# Design review: a minibinder for an HTATIP2-like oxidoreductase

The target is oxidoreductase HTATIP2-like isoform X3 from Limulus polyphemus: MAMEATDKPPCSVFILGASGEVGQELLKAVSAEDKFSEIVLIGRRKIEEEPFTKYEQRIVDFEKIEDYGSAFQDLEIGFCCLGTTKGKAGADGFFKVDHDYVVNSAKVAKQHGCKHFIFVSSSGANHKSKILYHKTKGLAEEDLKEIGFDRLSVFRPGWLMERPVERLW

The starting design is an 86-residue minibinder: MDEEMKELKKEVTKVVKEALKKGKPVTAKISVGDITYEIEVEKFDLKEGSTYIVIIEVDPNTSFKNQVKALMLAYYAASVLERAME

Here is the predicted structure of the unmutated complex.
Amino acid sequence: MAMEATDKPPCSVFILGASGEVGQELLKAVSAEDKFSEIVLIGRRKIEEEPFTKYEQRIVDFEKIEDYGSAFQDLEIGFCCLGTTKGKAGADGFFKVDHDYVVNSAKVAKQHGCKHFIFVSSSGANHKSKILYHKTKGLAEEDLKEIGFDRLSVFRPGWLMERPVERLW
Amino acid sequence: MDEEMKELKKEVTKVVKEALKKGKPVTAKISVGDITYEIEVEKFDLKEGSTYIVIIEVDPNTSFKNQVKALMLAYYAASVLERAME
Repeated sequence: MAMEATDKPPCSVFILGASGEVGQELLKAVSAEDKFSEIVLIGRRKIEEEPFTKYEQRIVDFEKIEDYGSAFQDLEIGFCCLGTTKGKAGADGFFKVDHDYVVNSAKVAKQHGCKHFIFVSSSGANHKSKILYHKTKGLAEEDLKEIGFDRLSVFRPGWLMERPVERLW
Repeated sequence: MDEEMKELKKEVTKVVKEALKKGKPVTAKISVGDITYEIEVEKFDLKEGSTYIVIIEVDPNTSFKNQVKALMLAYYAASVLERAME
């Protein structure tokens, strides 16, 4: 029988930060996996789509993410590639994106069915660090641990920049 | 590439099962192909329930695309926990 419109796919995933370099490569990897039959990109603005895409895009305001629970509804797996740089956003803007948006989105996702959250952190992440970048990522890791996901995956990239990149998300 | 991922999943499964058995954090270094992964697995107890935490870090010289593959491994490592809890 053809799929009914309301049937939930066996493995549903969302990606935060799909517009960034990590997110774009991740989207390719997730799209190549047959088990991910529903892929949702959740972001602040729509990215340009190619024909025959397997994913859906949902637009949110991260400053009011609590109002967007429906965007996360019943998406059991979520990858978070949100990030900016101090240079682009200043110190406070960096903390807002790399900590506040991450943690607040994770809380909303948990409330709406996310069981497995995968966070892109950084090598050197440490909530006691004096280096803003490492401290911010470390604080996000610590706060994510308290949310109560069934599973939390943390990836700490050791990425080497061979050429300048303007943004990660 | 599928063969390298199969070997990685096998090695990660050993680390996950060890951590569950010991009930404390377990760390391991896993090398497959030219890539070395550092993985830590922990059961984190909360007031109600537990969170199973997997942390994966790769050699900083690892190419960007291979680091994204390691991100997928971080997902797969925690997925092993579902099977181990059956």

The site combines a strand edge with a largely hydrophobic surface beside it. The binder's third strand pairs with the target backbone from Asp150 to Arg156, while its second helix lies across target Leu26, Phe79, Ile118 and Phe155. All structures and binding effects described here are computed, not measured. Each mutant is built on and compared with the running best, initially the starting design.

## The paired strand and the helix face

E57Q/V68L leaves predicted binding about the same. On the binder strand, Gln57 stays against target Arg156 but gives up the glutamate's hydrogen bond to target Ser123. On the helix, Leu68 meets target Glu25 as valine did, so the larger side chain finds no new partner.

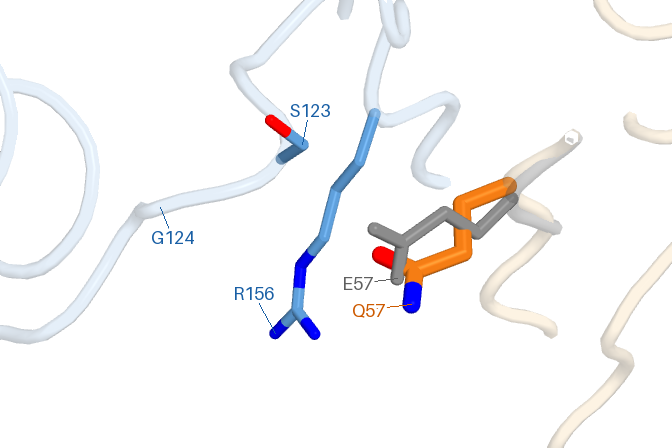
E57Q beside target Ser123, Gly124 and Arg156, with the old side chain gray, the new one orange and target residues blue. In every panel, a dashed line is a polar contact in that particular model; some don't hold up in repeat predictions, and the text doesn't count them.

With Q67F/V68M, the modelled interaction gets weaker. Binder Phe67 reaches target Val22 and Pro157, but leaves Trp159 and cannot replace glutamine's hydrogen bond to the Gly158 backbone. Binder Met68 adds target Leu26, while its helix neighbours Phe64 and Met72 lose contacts. The extra bulk may displace useful packing.

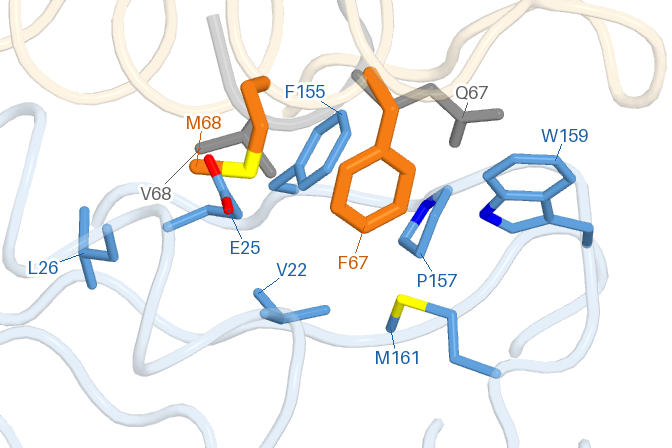
Q67F/V68M with target Val22, Glu25, Leu26, Phe155, Pro157 and Trp159.

I53L/L71A is expected to reduce affinity. Binder Leu71 nestles among target Leu26, Phe79, Val120 and Phe155, of which alanine reaches only Phe155. An underfilled hydrophobic pocket is the likely cost, although binder residue 53 also moves from target Lys145 to Leu152.

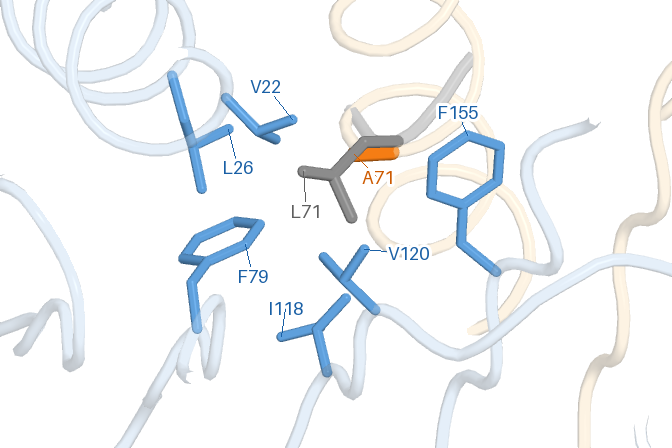
L71A among target Leu26, Phe79, Val120 and Phe155.

E57A/A78L ranks level with the running best. Binder Ala57 loses target Ser123 and only grazes Arg156. On the helix, Leu78 keeps target Arg151 and adds a backbone hydrogen bond to it, but leaves His116. These gains and losses may be small, or may cancel.

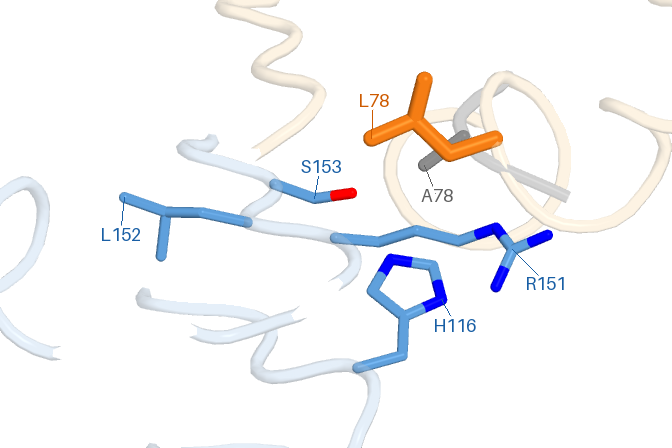
A78L near target His116, Arg151, Leu152 and Ser153.

E57K/V68R is predicted to diminish binding. Binder Lys57 loses the bond to target Ser123 and puts a positive charge beside Arg156, while binder Arg68 leaves target Glu25. The binder shifts, and its Phe64 separates from target Glu21 and Val22. Charge repulsion and arginine's bulk are both plausible causes.

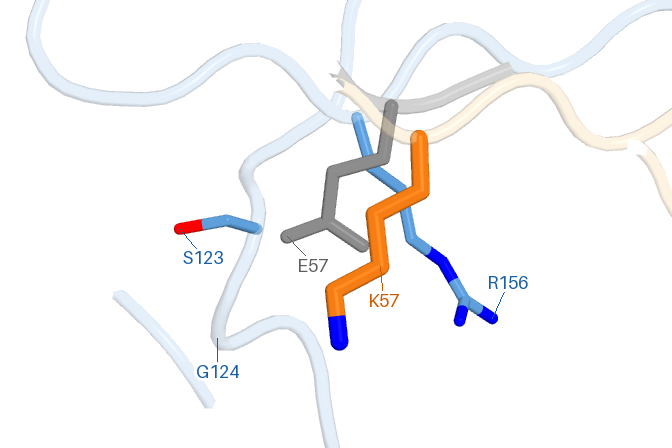
E57K beside target Ser123, Gly124 and Arg156.

Y52N/Y76F ranks lower. Binder Asn52 preserves the backbone pairing with target Asp150 and Leu152, whereas binder Phe76 lacks the hydroxyl that bonded to target Glu33. That loss may matter, as may asparagine's weaker preference for strands. The starting design remains the running best.

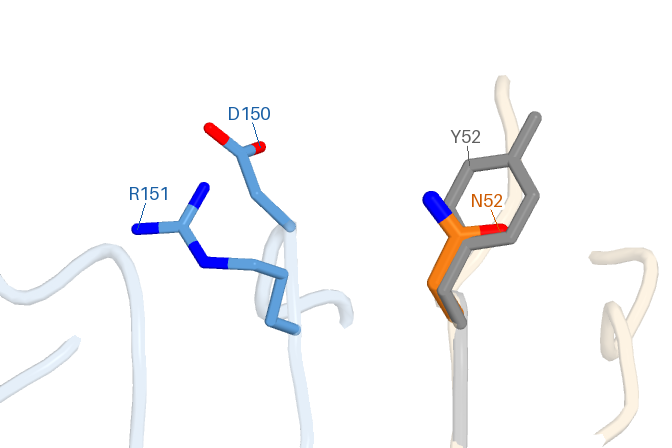
Y52N next to target Asp150 and Arg151.

F64M/Y75E is expected neither to help nor to hurt. Binder Met64 retains target Glu21, Val22 and Glu25, exchanging Trp159 for Met161. Binder Glu75 keeps most of tyrosine's partners, including target Phe36, Phe79 and Ile118, and forms a salt bridge with target Lys35 that may compensate for the missing ring.

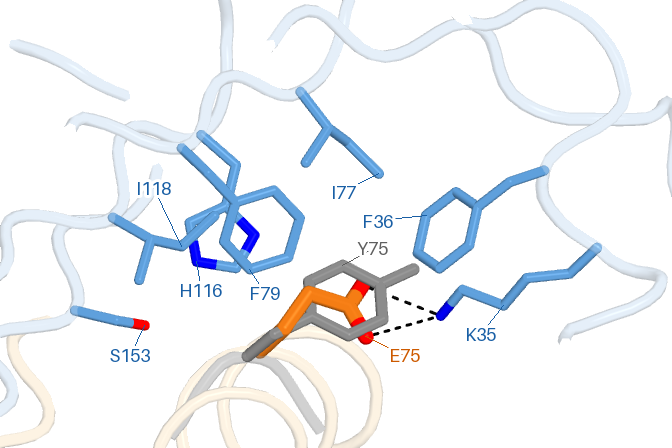
Y75E among target Lys35, Phe36, Phe79, His116 and Ile118.

## The strand's end and the adjoining helix

The modelled interaction gets stronger with F44V/V58T, which becomes the running best. Binder Thr58 keeps valine's contact with target Phe155, adds backbone pairing with Arg156 and Gly158, and makes a further hydrogen bond to the Gly158 backbone. Threonine offers valine's branched, strand-friendly shape with a hydroxyl. Binder Val44 loses phenylalanine's contacts with target Lys145 and Glu146, so the extended pairing seems the likelier benefit, though neither mutation is tested alone.

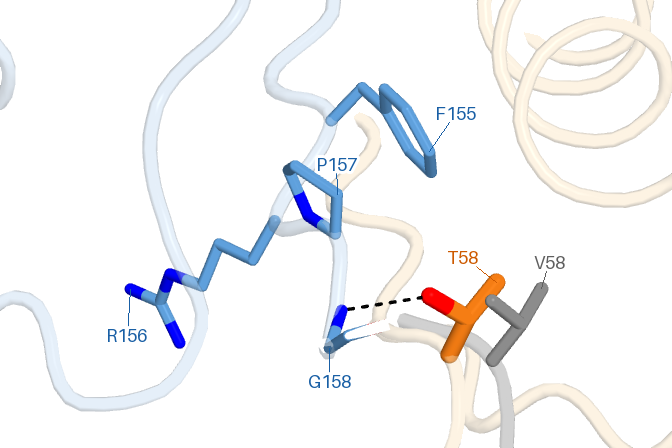
V58T alongside target Phe155, Arg156, Pro157 and Gly158.

E57I/A74V is expected to reduce affinity sharply. In the running best, binder Glu57 forms a salt bridge with target Arg156, which isoleucine cannot make. Binder Val74 presses against target Ile118, Ser153 and Phe155 but loses alanine's backbone hydrogen bond to Ser153, and binder Tyr52 unpairs from target Asp150. Valine may be wedging a close-fitting interface apart.

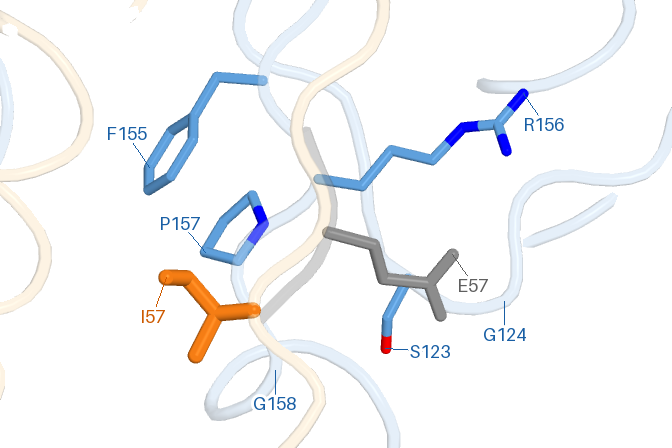
E57I with target Ser123, Gly124 and Phe155 through Gly158.

L71I/E82L is expected to hurt. Binder Ile71 reaches the same pocket residues as leucine, so its contacts reveal no defect. Binder Leu82 gives up the salt bridge with target Arg151, and binder Thr58 loses its backbone pairing with target Gly158. Either loss, or isoleucine's poorer fit in a helix, could contribute.

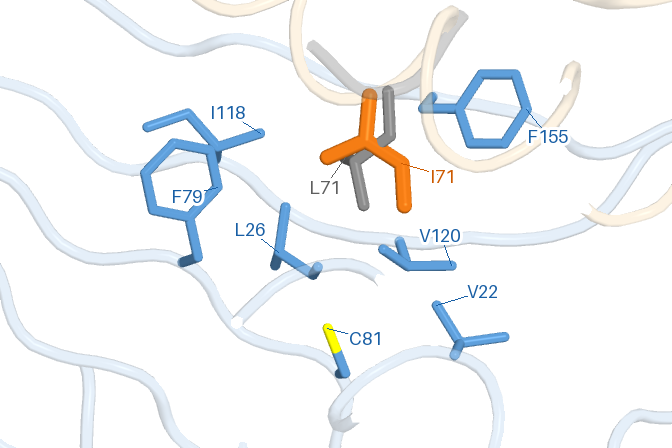
L71I among target Leu26, Phe79, Val120 and Phe155.

For V54M/Y75N, the prediction is diminished binding. Binder Met54 maintains valine's backbone pairing, but binder Asn75 keeps only target Phe36, abandoning Ile77, Phe79, His116 and Ile118. Since glutamate was tolerated here while covering most of that patch, lost coverage is a better explanation than lost aromaticity.

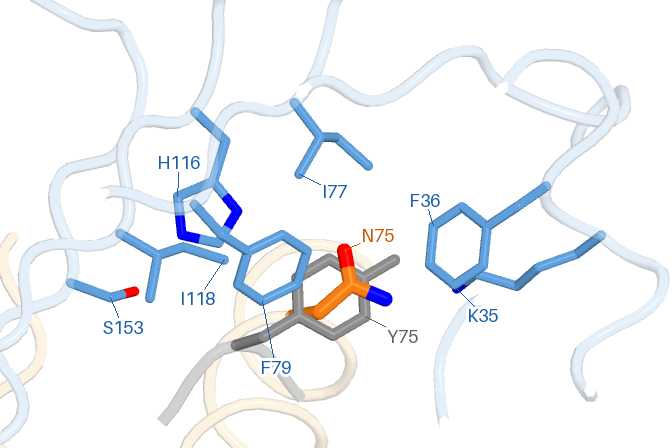
Y75N with target Phe36, Ile77, Phe79, His116 and Ile118.

T62Q/A74K ranks far lower. Binder loop residue 62 stays peripheral, brushing target Trp159 instead of Gly158. Binder Lys74 loses the bond to target Ser153 and finds no lasting partner. The binder repositions, breaking its Thr58 pairing with target Gly158 and its Gln67 contact with target Phe155. A long, charged side chain probably cannot fit where alanine sat.

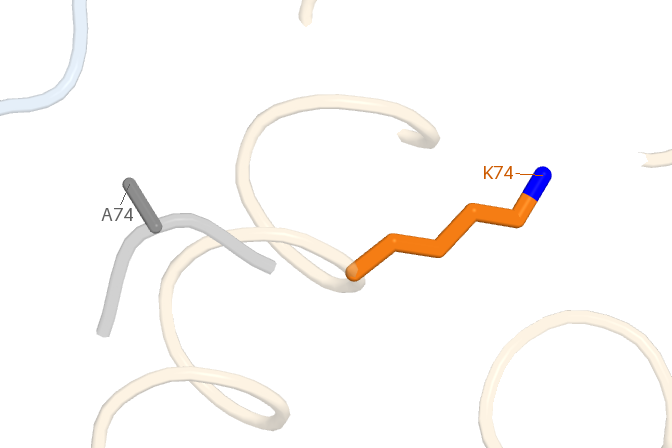
A74K with the old binder overlaid on the new pose, and no target residue near enough to draw.

With L46Y/L71W, the modelled interaction gets much weaker. In a binder loop, Tyr46 meets target Gly148 instead of Glu146. Binder Trp71 reaches target Val22 and Cys81 but loses Phe79. Elsewhere, binder Thr58 unpairs from target Gly158 and binder Phe64 leaves target Trp159, suggesting that the large ring overfills the pocket and disturbs its surroundings.

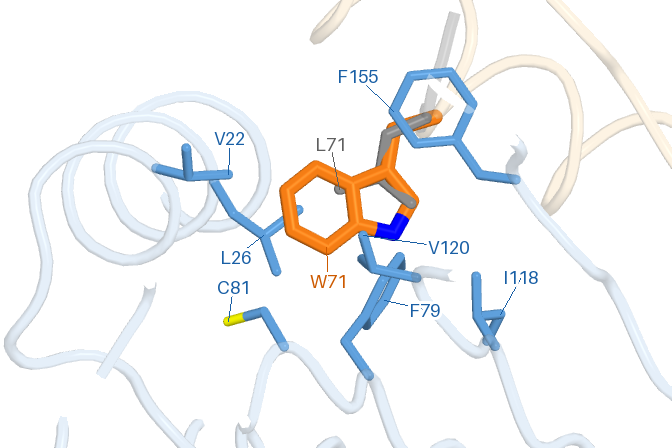
L71W among target Val22, Leu26, Phe79, Cys81, Val120 and Phe155.

## Around target Arg151 and Ser153

V54I/A78G is predicted to boost binding and is carried forward. Binder Ile54 keeps the backbone pairing with target Leu152 and Val154 and adds contact with Ser153. Binder Gly78 trades alanine's packing against target His116 and Arg151 for a backbone hydrogen bond to Arg151. Binder Ile56 also gains target Phe155, though some other contacts lapse. Strand and helix may settle more snugly together, but the benefit cannot be assigned to either mutation. Leu78 made the same kind of hydrogen bond in a mutant with no net gain.

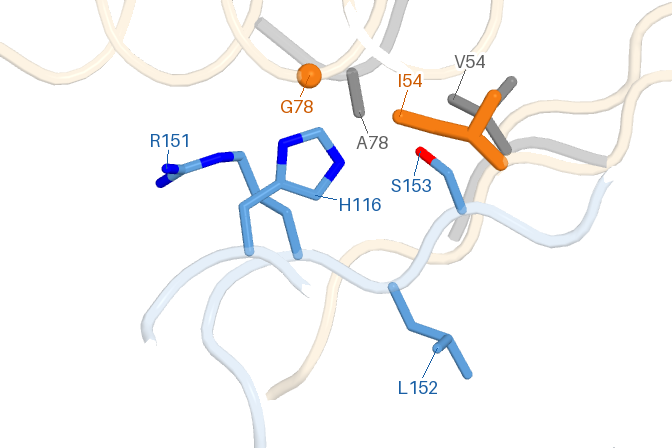
V54I/A78G near target His116, Arg151, Leu152 and Ser153.

E82S/M85L makes no appreciable difference to expected affinity and is not retained. Binder Ser82 still touches target Arg151 and removes a negative charge near target Glu76, while binder Leu85 loses methionine's marginal contact with Arg151. Binder Glu82 has no salt bridge in this running best, which may explain the tolerance.

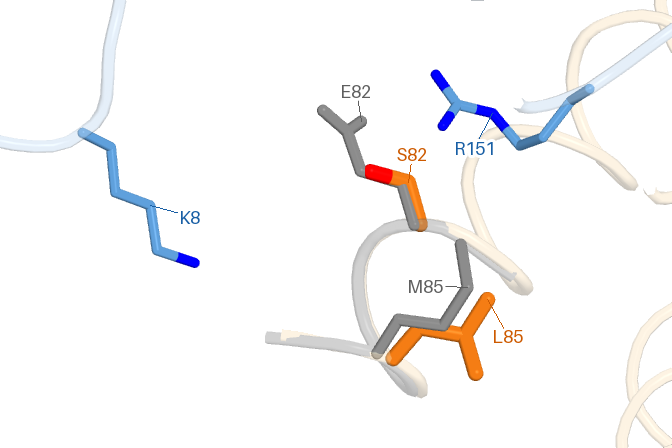
E82S/M85L with target Lys8 and Arg151.

## The whole interface

The best design carries F44V/V54I/V58T/A78G and ranks far higher than the start, with a confidently predicted interface.

Its sequence is: MDEEMKELKKEVTKVVKEALKKGKPVTAKISVGDITYEIEVEKVDLKEGSTYIIIIETDPNTSFKNQVKALMLAYYAGSVLERAME

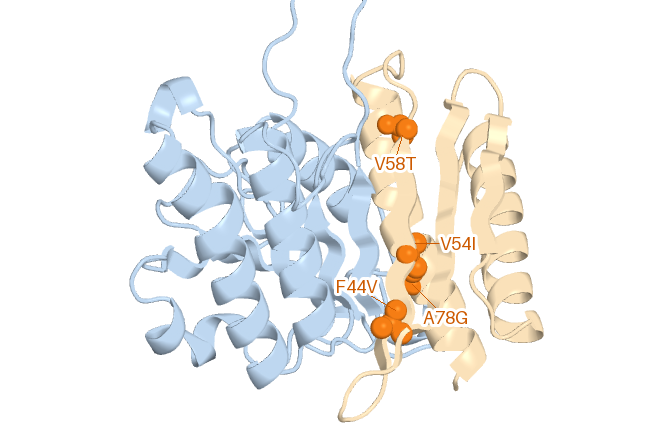
The final complex, with the target pale blue, the binder pale orange and side chains that differ from the start as orange spheres.

The predictions favor a binder strand whose residues 52, 54, 56 and 58 pair with the target edge from Asp150 to Gly158. Branched, strand-forming side chains suit positions 54 to 58, with isoleucine at 54 and threonine at 58 in the best design. Binder Glu57 complements target Arg156, although mutants with glutamine or alanine there hold level on the starting design.

On the binder helix, they favor leucine at 71 for the hydrophobic pocket, alanine at 74, and a side chain at 75 long enough to cover target Phe79 and Ile118. Binder Gln67 and Tyr76 appear worth keeping, and glycine at 78 works alongside Ile54. The changes to avoid, each inferred from paired mutations, are bulk at binder position 74, a much smaller or larger residue at 71, a short polar residue at 75, and positive charges at 57 and 68 together.